# Reading a nanobody interface on a YchJ-like protein

The target was a bacterial YchJ-like middle NTF2-like domain-containing protein, and the sequence used may represent a single domain of it. Its binding site spanned helices and strands rich in aromatic residues, together with a polar loop.

Target sequence: MTKEKLCPCGSKLKYDNCCQIFIDRIKLPKTPEQLMRSRYTAYSMANIDYIQETMCGDALQDFDALDARNWAQSVKWLKLEVVRSNMSTEYTGIVEFIAYYRYHNKKHRLHEVSQFELIDQRWYYTGQLNL

The binder was a 123-residue nanobody with this starting sequence: QLQLQESGPGLVKPSETLSLTCTVSGGPILGEGVFWGWIRQPPGKGLEWIGHIDHEESTNYNPSLENRVTISVDTSKNQFSLKLSSVTAADTAVYYCARLEISFSHAGGLEVRGQGTLVTVSS

The predicted pose of the binder on its target:
Amino acid sequence: MTKEKLCPCGSKLKYDNCCQIFIDRIKLPKTPEQLMRSRYTAYSMANIDYIQETMCGDALQDFDALDARNWAQSVKWLKLEVVRSNMSTEYTGIVEFIAYYRYHNKKHRLHEVSQFELIDQRWYYTGQLNL
Amino acid sequence: QLQLQESGPGLVKPSETLSLTCTVSGGPILGEGVFWGWIRQPPGKGLEWIGHIDHEESTNYNPSLENRVTISVDTSKNQFSLKLSSVTAADTAVYYCARLEISFSHAGGLEVRGQGTLVTVSS
């Protein structure tokens, strides 16, 4: 049984009009925030290919796809709150967010700042900042 | 660099309490997205998750062990501990302490595990 539902990323748009267009590679994200929201949604579906495809630099060098799949299957993502999204330059940006998840039957949250770069007209996740 | 070291008695008598401490060096013991846990491997068997404690000092335990397990943290000593009560020979195992860091942005859990310490339950 398939039902239309809102996108897990918290945009209040339907999935097929939000993150699905990026995850299914119909269009590319045009902002760091669109990319970050699509990566959140992909994680919630354990779509590790999309996660790896949207990384570059040191972040990609440290990436372990088997570990990422195991992690994605052990966590249930509950809610995403984007705190802010800023362009540092025309080709760089950040997204600050809070994500809520359940792990071993207990609710948790994490607070992260992700860095993004525009390379050849495509946004990539490139690293995490401490804030 | 982060290092974890288990310590405690290697021999425990049946019906007594197994007590282990993990000393953490190279980083603080509390932080969002970080879990401090215990894992064990009985001889000839696979790894078994015992439980973990988070940055708010909330615990989550393996249901098969939860009525015998206590995990706690001492931030002043940068340590966390395991107590397993009412032990039997089935609790003989190599015990590992571990740090699991869950990072959403990197899509992965980073695990740092101690070297392990053998605990034998014997009369």

Residues are numbered sequentially along each chain, without an antibody numbering scheme. All structures and binding outcomes described here came from a prediction model, and none was measured.

In the starting complex, the binder's CDR3 loop lay across target Y40, Y43, W71, W77 and F97. CDR2 met the target stretch from Y103 to H108, and CDR1 sat beside it. Each trial altered the current lead, meaning the best design up to that point, and was judged against it.

## The polar loop and the aromatic pocket

In trial 1, our model estimated that N60D greatly boosted binding. In CDR2, N60 had rested against target H104 and hydrogen-bonded to its backbone. D60 instead bonded to both the backbone and side chain of target N105 and lay against N105 and K106. The backbone of binder Y61 also gained a hydrogen bond to target N105, while binder E32 lost its salt bridge to target R109.

Aspartate is a strong hydrogen-bond acceptor, and its charge probably suited a loop that offered donors next to a lysine. N60D was carried forward.

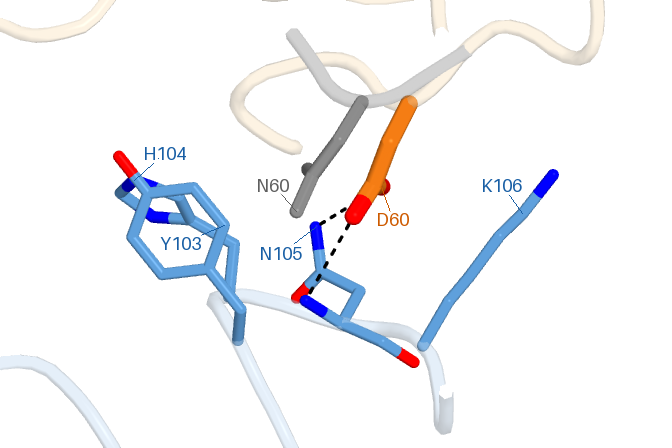
N60D beside target Y103, H104, N105 and K106, with the old side chain in gray, the new one in orange and target residues in blue. The close-ups each come from a single predicted structure, whose polar contacts are dashed; some don't hold up in repeat predictions, and the text doesn't count them.

In trial 2, F104R+E111F appeared strongly unfavorable to predicted binding. In CDR3, F104 had occupied a pocket formed by target Y40, Y43, W77, F97, A99 and L110, with its backbone bonded to target E112. Binder E111 had leaned on target W71. The variant could not be placed reliably on the target. Burying arginine among nonpolar groups was a plausible cause, though this pair could not separate the two effects.

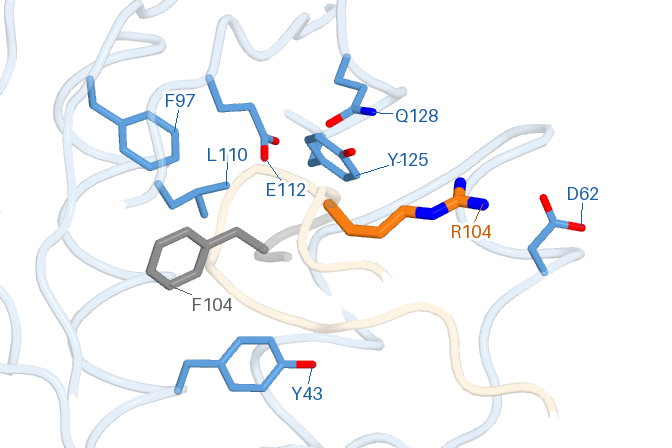
F104R with target Y43, D62, F97, L110, E112, Y125 and Q128.

Trial 3 tested F104W, and the computed consequence was preserved binding. Tryptophan kept the contacts with target Y40, Y43, F97 and L110, and traded W77 and A99 for R39 and E112. Its backbone hydrogen bond moved from target E112 to Y43, and binder A107 gained contact with target A68. The pocket apparently accepted a larger aromatic ring without rewarding it, so F104 stayed.

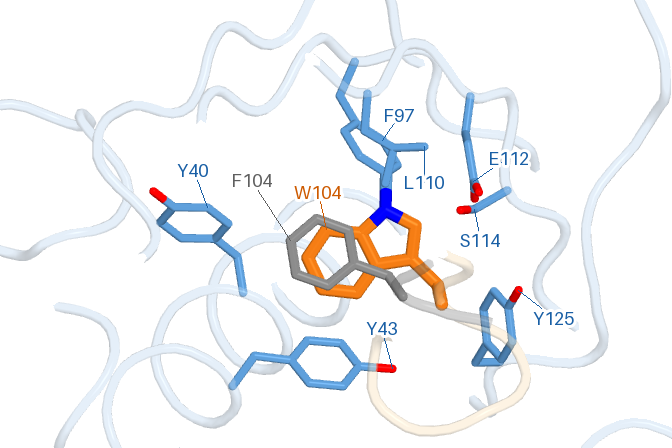
F104W among target Y40, Y43, F97, L110, E112, S114 and Y125.

For trial 4, the model estimated that F35S+E111M sharply diminished binding. F35 in CDR1 had nestled against target Y101, Y103 and H108, and binder E111 against target W71. No dependable complex emerged for the variant. A small, polar serine would cover those rings poorly, but the methionine may also have contributed.

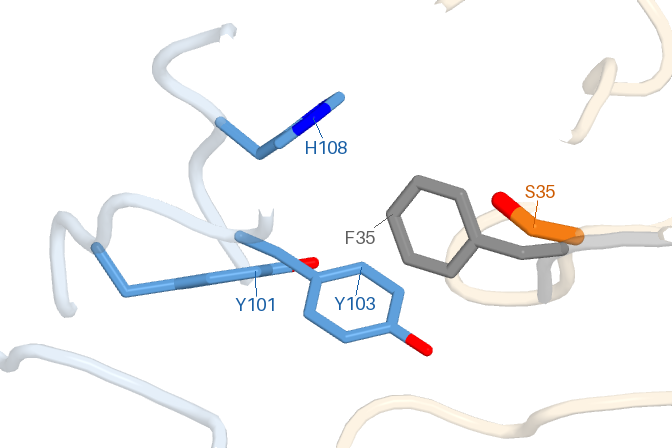
F35S, laid onto the earlier design's pose, with target Y101, Y103 and H108.

## Along CDR3

Placed in the current lead in trial 5, E111P seemed unfavorable to modelled binding. Glutamate had touched target W71, whereas proline touched target D67. Proline removes the charge, restricts the backbone and lacks an amide hydrogen, any of which might have disturbed this end of CDR3.

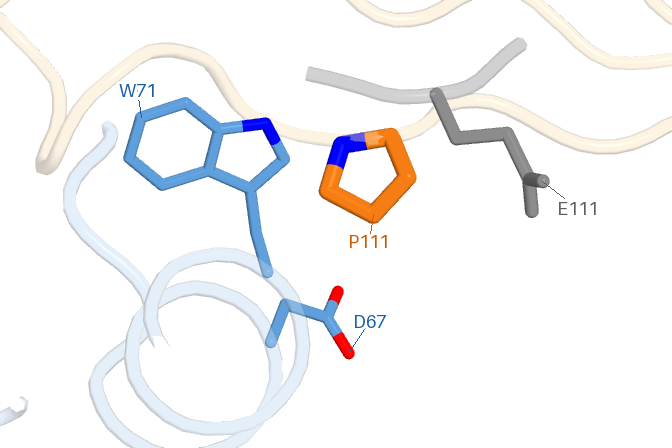
E111P with target D67 and W71.

Trial 6 combined I102Y+F104R, and the predicted consequence was greatly weakened binding. In the current lead, binder I102 lay against target Y101 and binder F104 filled the aromatic pocket. The variant had no trustworthy pose from which to read new contacts. Its overlap with trial 2 cast suspicion on arginine, although F104R had a companion change both times.

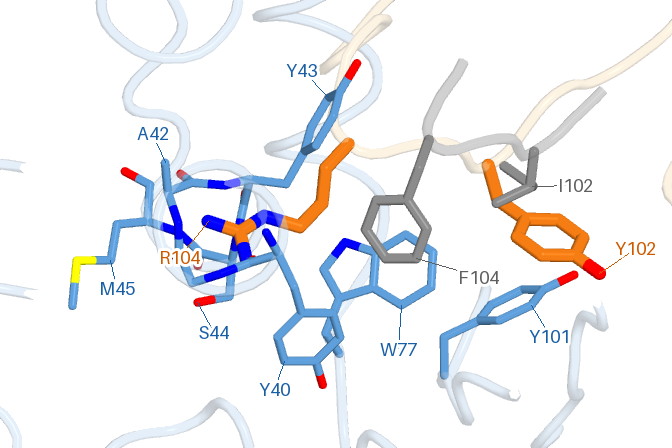
I102Y+F104R, laid onto the earlier design's pose, with target residues including Y40, Y43, W77 and Y101.

In trial 7, our model estimated that F104K alone severely diminished binding. Where phenylalanine had fitted among target Y40, Y43, W77 and F97, lysine left the model unable to settle on a complex. Burying a charge means stripping away its water, which is costly without a well-placed partner. Together with the tolerated tryptophan and the arginine pairs, this suggested that the pocket needed a large, uncharged ring.

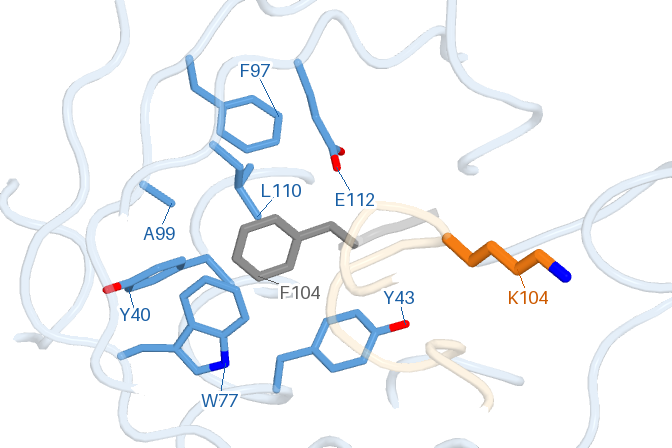
F104K, laid onto the earlier design's pose, with target Y40, Y43, W77, F97, A99, L110 and E112.

S105D, in trial 8, appeared inconsequential for predicted binding. Serine had sat against target Y125 and Q128. Aspartate hydrogen-bonded to Y125 and stayed against Q128, while binder A107 picked up target A68. The new bond may only have repaid the cost of partly shielding a charge from water. The current lead kept its serine.

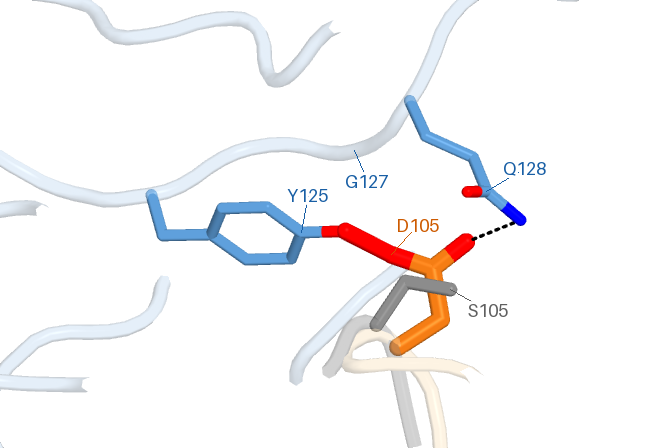
S105D with target Y125, G127 and Q128.

Trial 9 introduced L100I, and the computed consequence was much stronger binding. Both side chains contacted target W71 and Y103. The only added contact, between binder A107 and target A68, had also appeared in trials 3 and 8 without benefit, so the contacts did not explain the gain. Isoleucine branches closer to the backbone and may have steadied the base of CDR3. L100I joined N60D in the current lead.

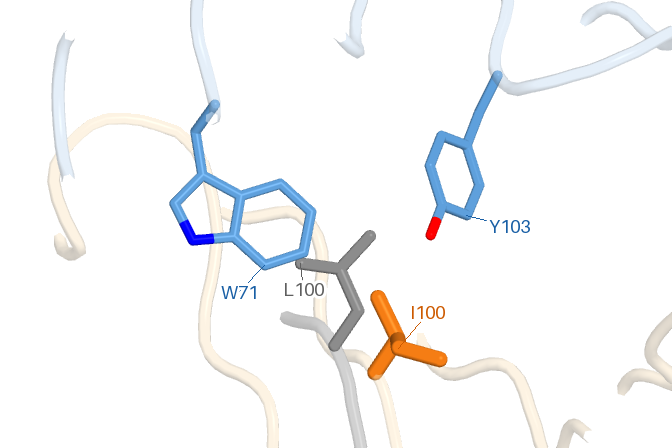
L100I with target W71 and Y103.

In trial 10, the model estimated that E111F diminished binding. Glutamate only grazed target W71 in this lead. Phenylalanine made fuller contact with that ring, but the hydrogen bond from the backbone of binder G109 to W71 disappeared, perhaps a poor exchange. Since proline had also fared worse here, the position may have favored a polar side chain over a nonpolar one.

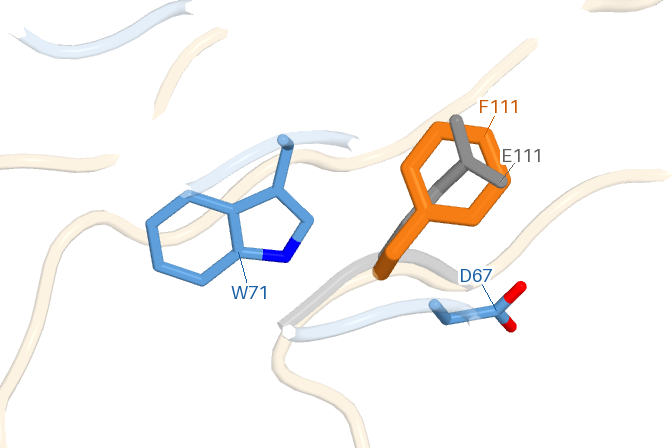
E111F with target D67 and W71, the old binder laid onto the new pose.

## CDR1 and the surface around target W71

E32Q, in trial 11, seemed to make no real difference to modelled binding. This CDR1 glutamate, whose salt bridge had gone in trial 1, only brushed target R109. Glutamine was similarly loose beside target R109 and H111. Elsewhere, binder S103 gained a hydrogen bond to target Q128, and binder I102 lost contact with target Y103. The charge was probably contributing little, and the change was not kept.

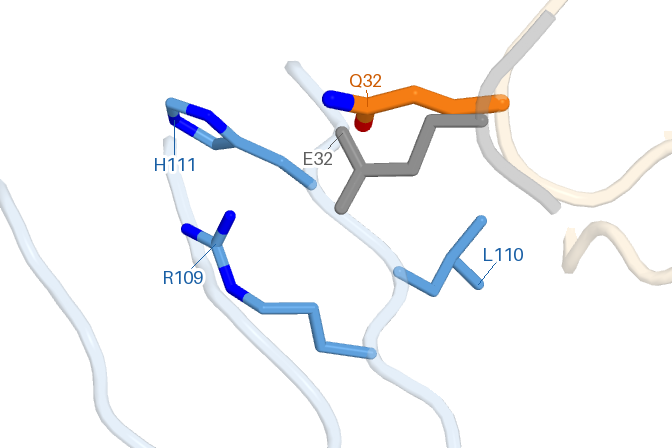
E32Q with target R109, L110 and H111.

Trial 12 paired D60N+I102F, with much weaker binding as the predicted consequence. Asparagine touched target H104 and K106, but the hydrogen bonds from binder positions 60 and 61 to target N105 vanished. Binder I102 had contacted target W71, V75, W77, Y101 and Y103, and phenylalanine exchanged V75 and Y103 for Y43 and L110.

Nearby, binder I100 lost target Y103, binder S103 switched its hydrogen bond from target E112 to Q128, and binder S105 gained bonds to target R39 and S114. Reversing trial 1 probably explained some of the loss, but the effect of I102F itself remained unknown.

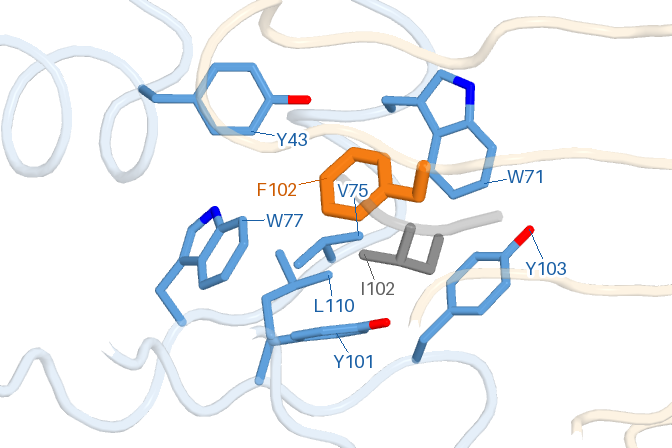
I102F with target Y43, W71, V75, W77, Y101, Y103 and L110.

For trial 13, our model estimated that G109V reduced binding. Valine pressed against target W71, replacing the backbone hydrogen bond that this CDR3 glycine had made. Binder I102 lost target W71 as binder E111 gained it, and binder A107 lost target A68. Binder S105 traded its bond to target Q128 for bonds to R39 and S114. Glycine permits backbone shapes that valine resists, so the loop may have been pushed into a poorer fit.

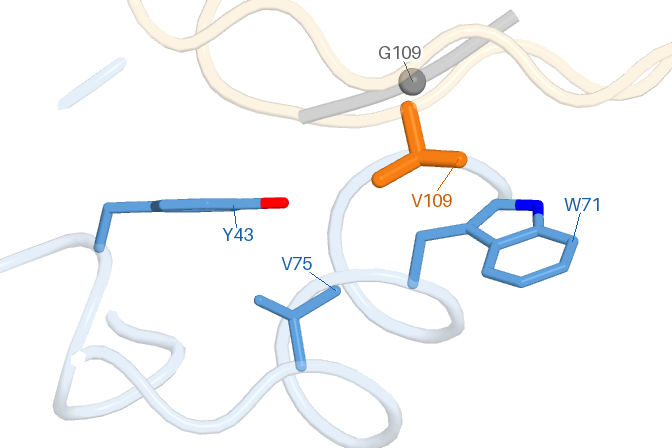
G109V with target Y43, W71 and V75.

In trial 14, G33Y appeared unfavorable to computed binding. The CDR1 glycine had scarcely reached target Y101, whereas tyrosine lay against target L110 and H111 and bonded to the H111 backbone. Binder W49 and S103 also gained hydrogen bonds, to target H104 and Q128 respectively. However, binder I100 lost target W71, binder I102 lost target W77, and binder G109 lost its bond to W71. The added bulk in CDR1 seemingly came at the expense of CDR3's fit.

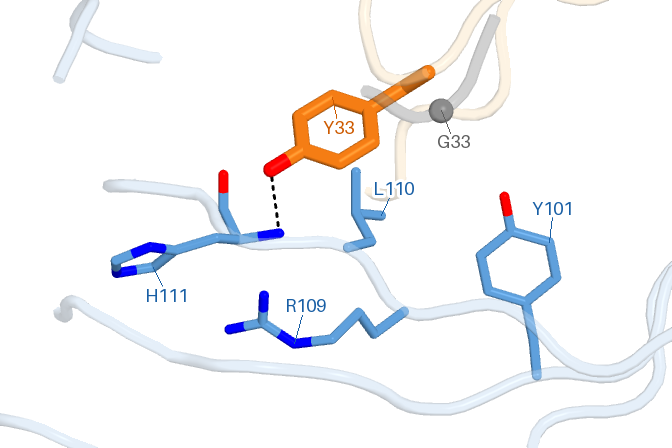
G33Y with target Y101, R109, L110 and H111.

Trial 15 tested G33F+E111G, and the expected consequence was a large loss of binding. The original residues had made only glancing contact, G33 with target Y101 and E111 with target W71, yet the variant yielded no convincing complex. Crowding in CDR1 and a more flexible CDR3 were both possible causes, and neither was isolated.

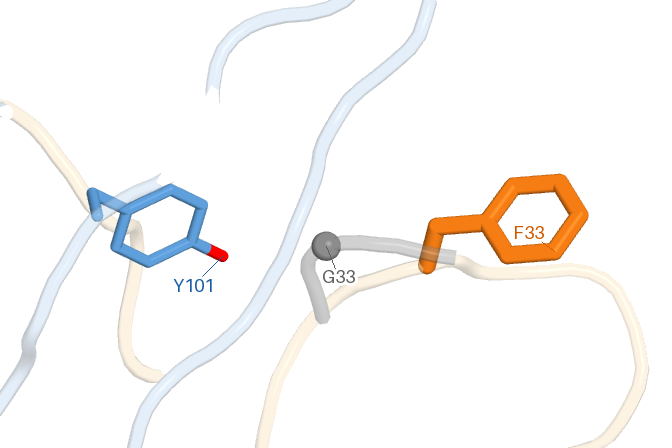
G33F, laid onto the earlier design's pose, with target Y101.

## The rim of the site

In trial 16, the model estimated that S58D+A107G boosted binding. S58 in CDR2 had skimmed target K106, and aspartate found no lasting partner. A107 in CDR3 had rested on target F63 and A68, while glycine lightly touched these along with target Y43 and W71. Binder I102 lost contact with target Y103.

These contacts did not account for the improvement. Longer-range attraction to target K106 or an easier turn in CDR3 might have helped, but neither change could be credited alone. Both were carried forward.

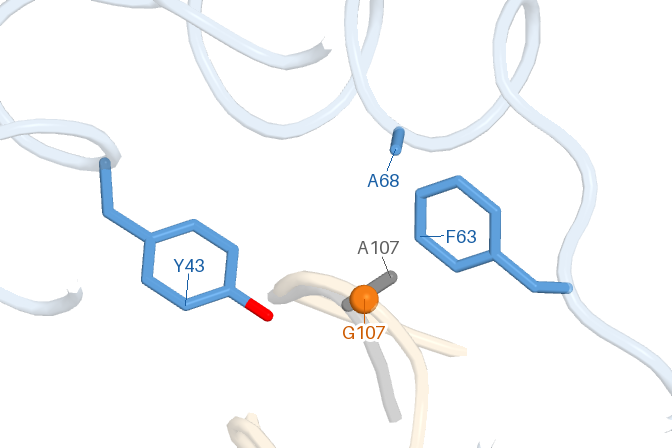
A107G with target Y43, F63 and A68.

Placed in the current lead in trial 17, T59L seemed inconsequential for predicted binding. This CDR2 position hydrogen-bonded to target K106 through its backbone both before and after, which probably explained why the side chain mattered little. Binder S105 lost a backbone bond to target Y125 at no evident cost. T59 was retained.

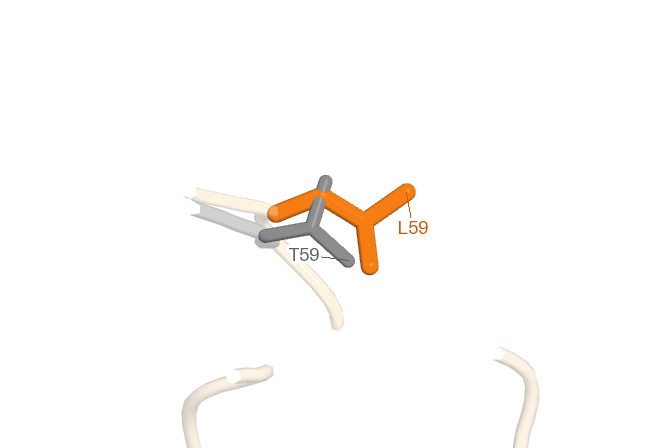
T59L, with no target residue near enough to be drawn.

## The interface as a whole

The best design carried S58D+N60D+L100I+A107G. It was predicted to bind far better than the starting nanobody, and its interface was modelled with confidence.

Final sequence: QLQLQESGPGLVKPSETLSLTCTVSGGPILGEGVFWGWIRQPPGKGLEWIGHIDHEEDTDYNPSLENRVTISVDTSKNQFSLKLSSVTAADTAVYYCARIEISFSHGGGLEVRGQGTLVTVSS

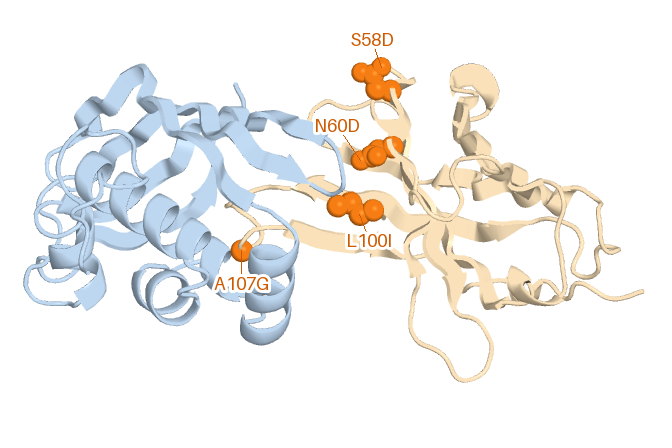
The final complex, with the target in pale blue, the binder in pale orange and side chains that differ from the start as orange spheres.

The predictions favored a nonpolar core built on CDR3. Binder position 104 called for an aromatic ring, phenylalanine or tryptophan, in the pocket lined by target Y40, Y43, F97 and L110. Isoleucine was preferred to leucine at binder position 100, against target W71 and Y103. Binder I102 and F35 covered neighboring aromatic residues, though neither was varied alone.

At the polar loop, the predictions favored aspartate at binder position 60, bonded to target N105 and flanked by backbone bonds from binder T59 and Y61, with binder W49 and H52 against target H104. Aspartate at binder position 58 and glycine at 107 were favored as a pair, while positions 32, 59 and 105 each tolerated the replacement tried.

The changes to avoid, by these predictions, were a positive charge at binder position 104, bulk in place of G33 or G109, and proline or phenylalanine in place of E111. Several variants that added packing but lost the backbone bond from binder G109 to target W71 ranked lower, so the model appeared to favor keeping CDR3 seated on that tryptophan over enlarging the side chains around it.